# Substitutions at the interface of a minibinder and an NTF2 family protein

The target was a nuclear transport factor 2 (NTF2) family protein from Gammaproteobacteria. Its site combined a largely hydrophobic stretch of helix with neighbouring strands and loops bearing several charged side chains.

Target sequence: MSLEQRIARLEALEAIRQLKHRYLNACDLKQTEDIADCFAEGEVLIDYGPLGVFRERDSFVALYRELACHARVIDLHHGANPEIELLSEDEAQGRWALWYFNLDGETGATRQLGGFYQDRYRRVGGQWKIVATCFAAHSEVTRS

Starting minibinder, 76 residues: MRLLPGAKVESFFALGPSYQRETDDEGNTAYVIDATVVGDDLDSLRRAEVLAKHLFKQSKAKKTQVAIRVTYRERR

Here is the predicted structure of the unmutated complex.
């Protein structure tokens, strides 16, 4: 493997980390256009368990806007411990731990969720995008 | 509140409202969505209704029931 190839691999890993961080931050900050931009156009897989499966980004973002984009819904998503594998120059997959904290701005109730994302990524036009994300909950705590 | 006696109950929250899913061994599913209304702010009920319609629409169960459990609180 050439030095240029080694550097390209490291840059891809960092770009994918930045992509996932950007997605989680956009969710927390309710920046729905930025949420959409983290996903590829066209067919994707967004599998959030009982909430359902979305096969293109706009249907997920539309539901997100209706359910989560209110001042009372105060979220923080911490994605951590990424294990990212480059499958090719333009394909990758990753596993991320999630710690999620939610505060109800009116009642003061809190909710925490632990779980894992299983993601796939594709480089499109020089930019990495999410093409699949599947979340599985591991734990949940609610305090009011 | 239990809509399906004897059913397995799982709790969830994603994108806002908390809810429970009940599943029995006959292929029936029920959802109970929590909405806490504070003062005259009906936003939580409106969001629960959006989630209820979404969950009902996507359900593939033999029979599906959806209920919203409303709790009222004064603003503090």

No experiments were involved: all structures and binding effects were computational predictions. Each mutant was built on and compared with the best design so far, and its substitutions were carried forward only where stated.

## The first strand, its loop and nearby positions

The binder loop substitution L15->D was predicted to destabilize the complex greatly. Leucine had nestled among target L51, F60, L63, Y64 and L67, with a backbone hydrogen bond to A68. Aspartate retained only the Y64 contact and lay near target D75, so lost hydrophobic burial was probably compounded by repulsion.

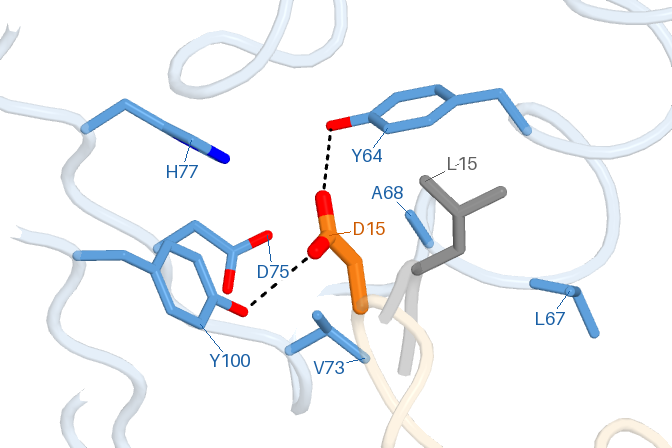
Binder L15->D with target Y64, L67 and D75, showing the old side chain in gray, the new one in orange and target residues in blue. These views use one predicted model apiece and draw its polar contacts as dashes; the text follows the consensus of the predictions, so the two can differ.

Combining L15->I with V38->E, in the third strand, also gave a large predicted destabilization. Isoleucine reached target L51, Y64 and L67 but lost F60, L63 and the A68 bond. Glutamate only grazed target E106, against which valine had rested. Leucine's shape may have mattered, but neither substitution was tested alone.

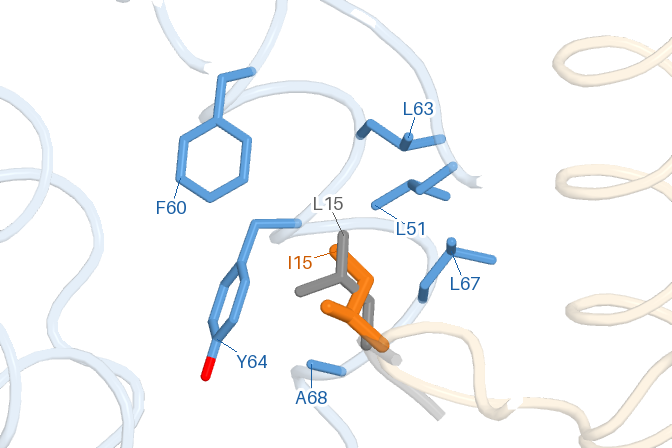
Binder L15->I among target L51, F60, L63, Y64 and L67.

The strand substitutions F13->Y and T36->I together left predicted stability essentially unchanged. Phenylalanine had contacted target Y100, R111, L113 and E140; tyrosine gave up the last two but hydrogen-bonded to Y100 and N102. Binder I36 kept the backbone bond to target R72 and lost contact with T107. Gains and losses may have cancelled.

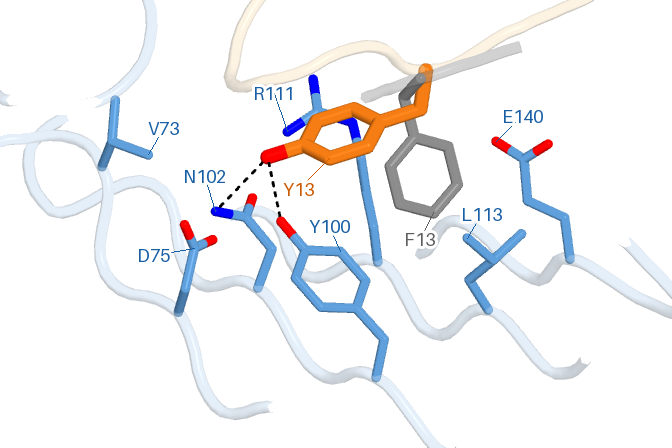
Binder F13->Y beside target Y100, N102 and R111.

G16->S, in the binder loop, was predicted to destabilize the complex. Glycine's backbone hydrogen bond to target R111 disappeared, and serine merely brushed R111 and L67. Glycine allows backbone conformations that are costly for other residues, and this loop may have needed one.

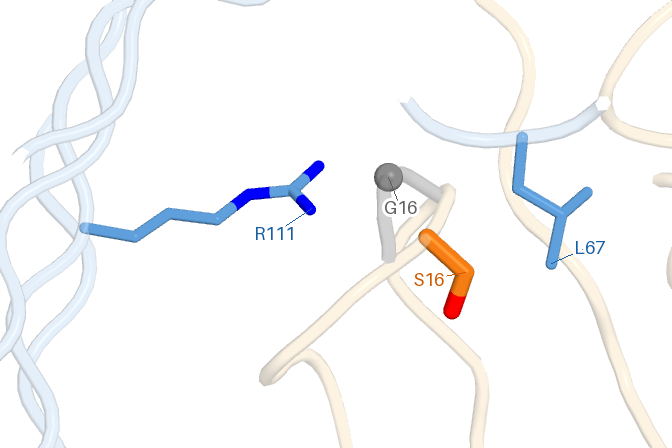
Binder G16->S with target L67 and R111.

## The second strand and surrounding contacts

S18->D in the second strand, together with S44->E in the helix, was predicted to stabilize the complex. At binder position 18, a hydrogen bond to target R111 became a salt bridge. At position 44, a marginal contact with target R72 became another. Pairing carboxylates with arginines plausibly explained the gain, although their separate contributions were unresolved. Both were carried forward.

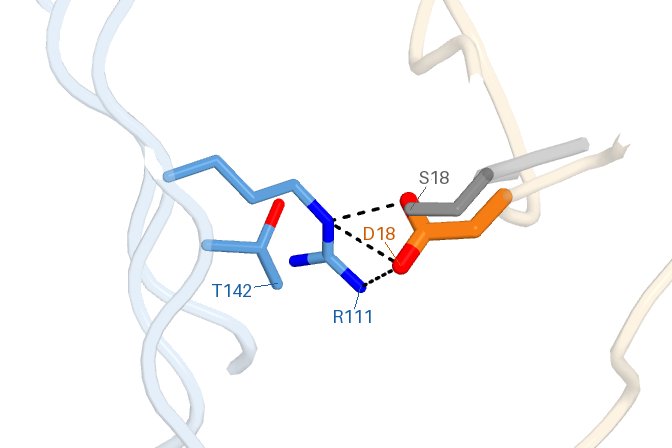
Binder S18->D near target R111 and T142.

Predicted stability fell with F13->Q in the first strand. Glutamine hydrogen-bonded to target R111 but lacked the ring's contacts with Y100, L113 and E140. The polar bond apparently could not replace a broad aromatic surface.

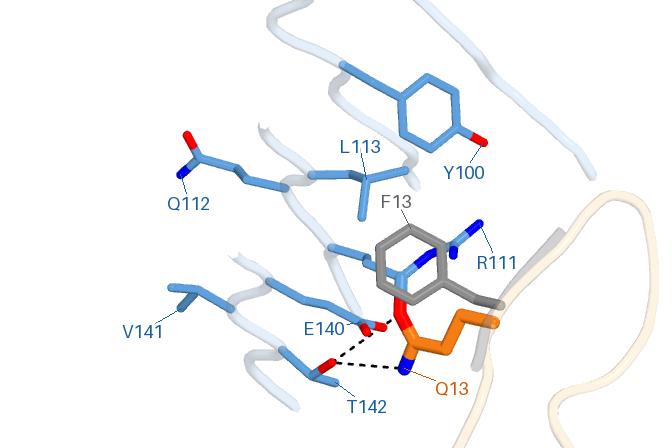
Binder F13->Q with target Y100, R111, L113 and E140.

For the loop mutant G16->I, a large destabilization was predicted. Both glycine and isoleucine only skimmed target L67, so direct contacts did not explain it. Among other shifts, binder F13 lost contact with target Y100, perhaps because the branched residue distorted the loop.

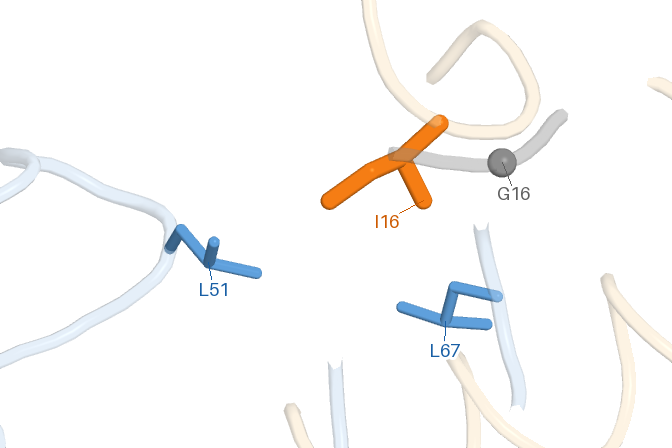
Binder G16->I alongside target L51 and L67.

P17->L, at the start of the second strand, was predicted to stabilize the complex. Proline had made no consistent target contact, and leucine scarcely reached target L67. Binder D18, however, gained a salt bridge to target R143, while binder R47 no longer lay close to the like-charged target R72. Some packing was lost at binder T36 and E44. The benefit was probably indirect, perhaps from relaxing proline's backbone constraint. L17 joined D18 and E44 in the best design so far.

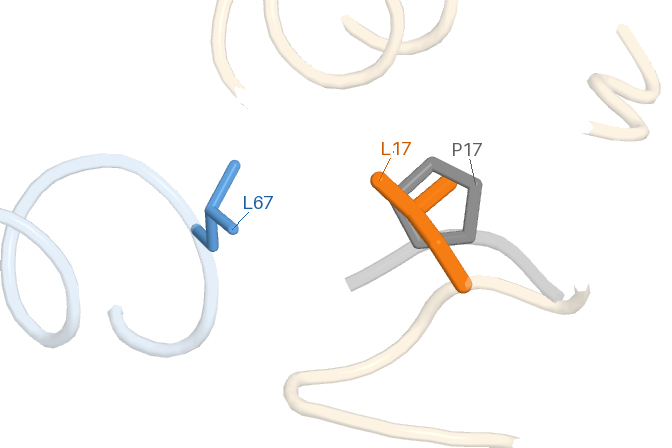
Binder P17->L next to target L67.

## The aromatic pair and the adjoining loop

Introduced alone into this design, F13->Y was predicted to destabilize the complex. Tyrosine again hydrogen-bonded to target Y100 and N102, where phenylalanine had simply packed, but the bridge from binder D18 to target R143 was lost. The new bonds may not have repaid the cost of desolvating a hydroxyl. The earlier neutral result could have reflected either T36->I or the different background.

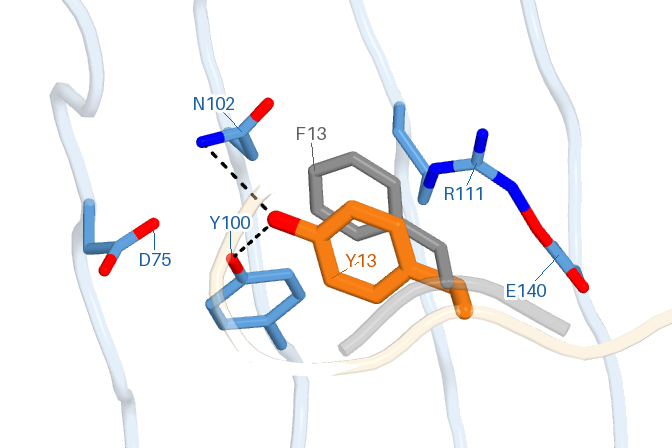
Binder F13->Y amid target Y100, N102, R111 and E140.

F12->P in the first strand, paired with R75->L near the C terminus, lowered predicted stability. Proline preserved phenylalanine's contact with target P50, whereas leucine forfeited the salt bridge to target E106. Binder D18 also lost target R143. The missing charge pairs, proline's poor fit to strands, or both could have been responsible.

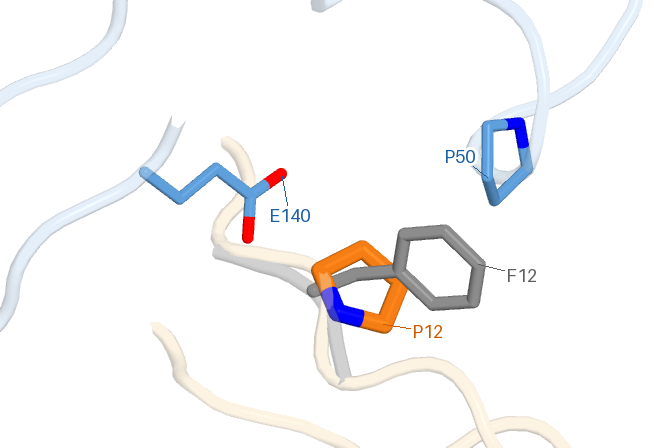
Binder F12->P with target P50 and E140.

G16->V was predicted to destabilize the complex severely. Valine lay against target V73, which glycine had hardly touched, although binder D18 again lost target R143. As with serine and isoleucine, the result suggested that the loop had little tolerance for a side chain here, even one that added contact.

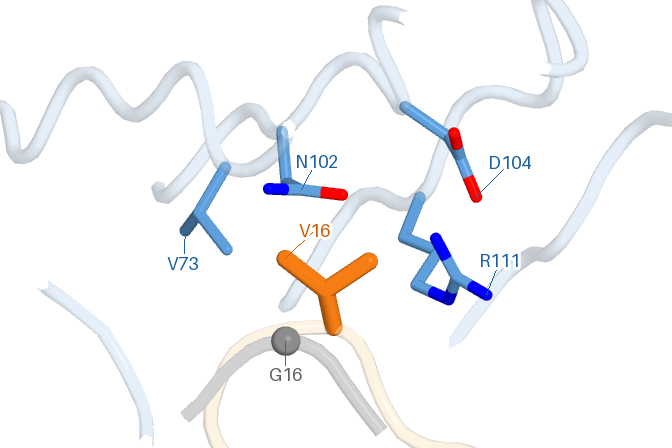
Binder G16->V near target V73, N102 and R111.

A large loss of predicted stability also followed L15->K. Lysine formed a salt bridge to target D75 and reached V73, but abandoned leucine's contacts with target L51 and L63. The backbone bond from binder T36 to target R72 disappeared too. Even a complementary charge seemed a poor exchange for leucine's fit in this hydrophobic patch.

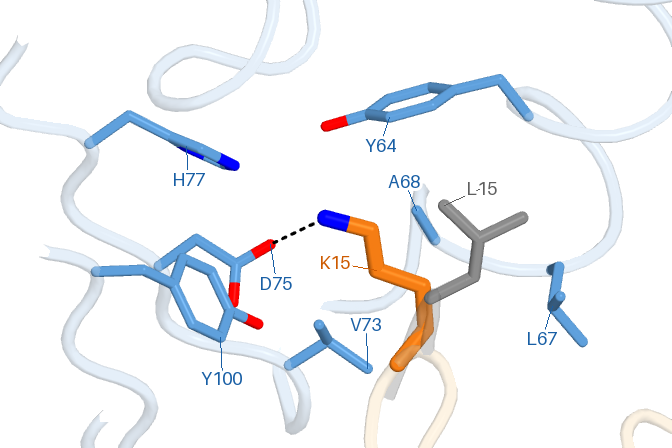
Binder L15->K among target Y64, L67, V73 and D75.

## The binder helix and the target's strand edge

The helix substitution R47->I was predicted to be strongly destabilizing. Isoleucine still contacted target L67 and H70 but could not reproduce arginine's hydrogen bond to the L67 backbone. Binder A14, L15 and D18 also lost contacts. Arginine probably suited this position by combining a long aliphatic stem with a hydrogen-bonding tip.

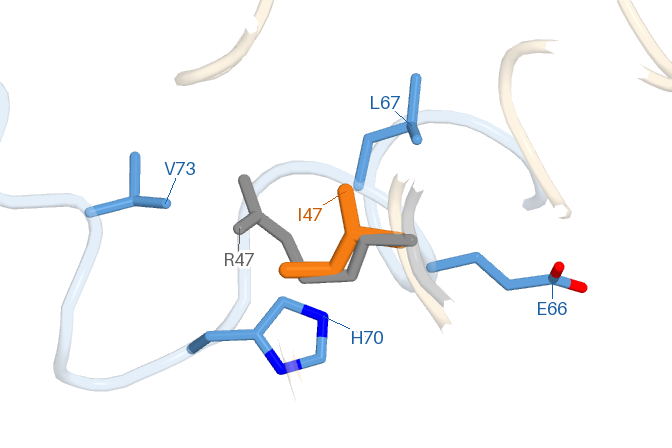
Binder R47->I beside target E66, L67 and H70.

The mutant carrying F12->W and the helix substitution Q58->V was predicted to form a less stable complex. The larger ring had the same partner as before, target P50. Valine lost glutamine's hydrogen bond to the target V53 backbone and only grazed target L51. That bond was a plausible cause, though an effect of tryptophan could not be excluded.

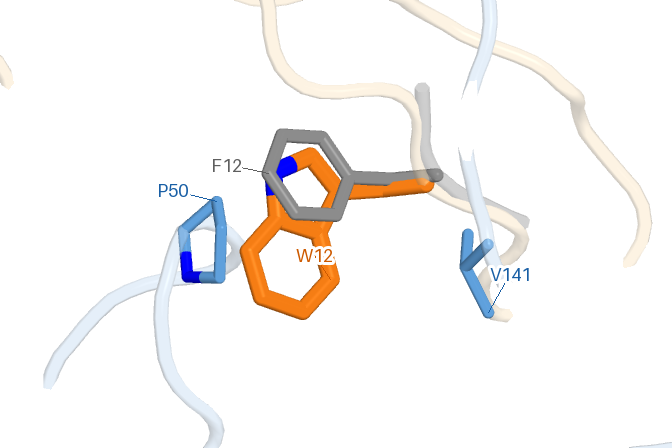
Binder F12->W with target P50 and V141.

Little change in stability was predicted for Y19->T in the second strand with V50->M in the helix. Threonine lost tyrosine's hydrogen bond to the target L51 backbone, and methionine kept target E66 but not L67. New contacts from binder R21 to target P50 and from binder T36 to target T107 may have compensated.

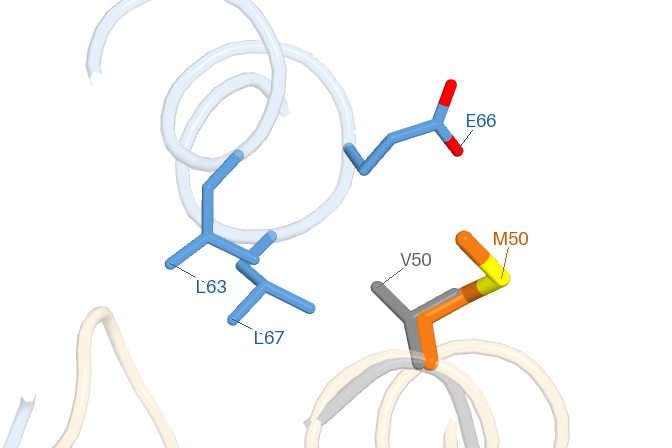
Binder V50->M alongside target L63, E66 and L67.

H54->F, also in the helix, was predicted to destabilize the complex greatly. Phenylalanine retained histidine's contacts with target F54 and L63, but replaced its hydrogen bond to the target L51 backbone with nonpolar contact. Binder Q58 lost its bond to target V53 as well. This strand edge appeared to need polar partners more than extra hydrophobic surface.

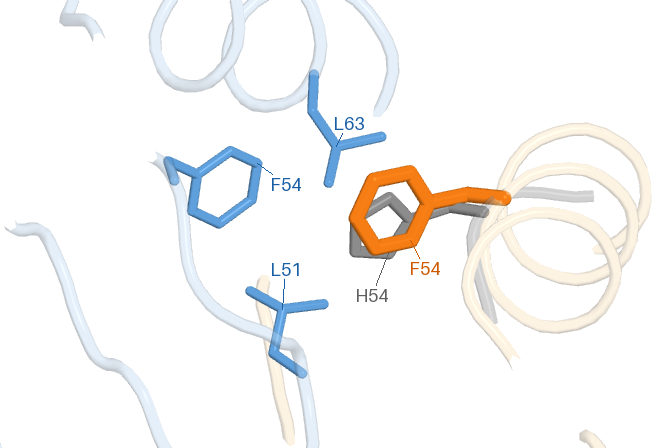
Binder H54->F with target L51, F54 and L63.

## The interface as a whole

The best design overall carried P17->L, S18->D and S44->E, and was predicted to form a much more stable complex than the starting design. Its interface was modelled with confidence.

Final sequence: MRLLPGAKVESFFALGLDYQRETDDEGNTAYVIDATVVGDDLDELRRAEVLAKHLFKQSKAKKTQVAIRVTYRERR

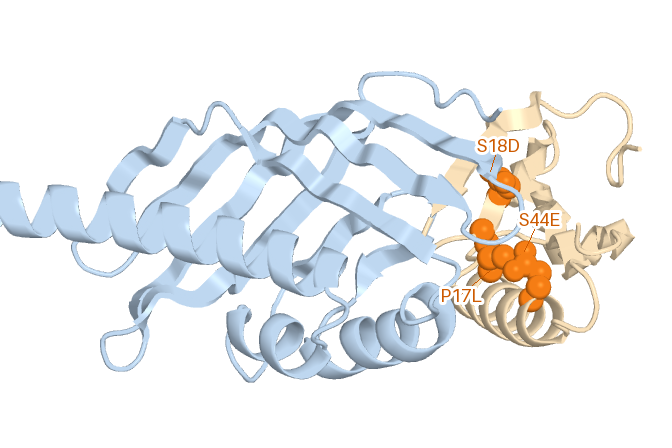
The whole final complex, with the target in pale blue, the binder in pale orange and side chains that differ from the start as orange spheres.

The predictions favored a hydrophobic centre, with binder L15 against target L51, L63, Y64, L67 and A68, and binder F13 against target Y100, N102 and R111. Beside these, they preferred glycine at position 16 and leucine over proline at 17. On the binder helix, they favored side chains able to hydrogen-bond to the target backbone: R47, H54 and, less certainly, Q58. Acidic residues at binder positions 18 and 44 were favored as a pair, the first facing target R111 and R143 and the second facing target R72.

They disfavored charge at binder position 15, and possibly isoleucine there, along with glutamine or, on its own, tyrosine at 13 and every replacement tried for G16. They also argued against exchanging the helix's hydrogen-bonding side chains for purely hydrophobic ones, even where packing was preserved.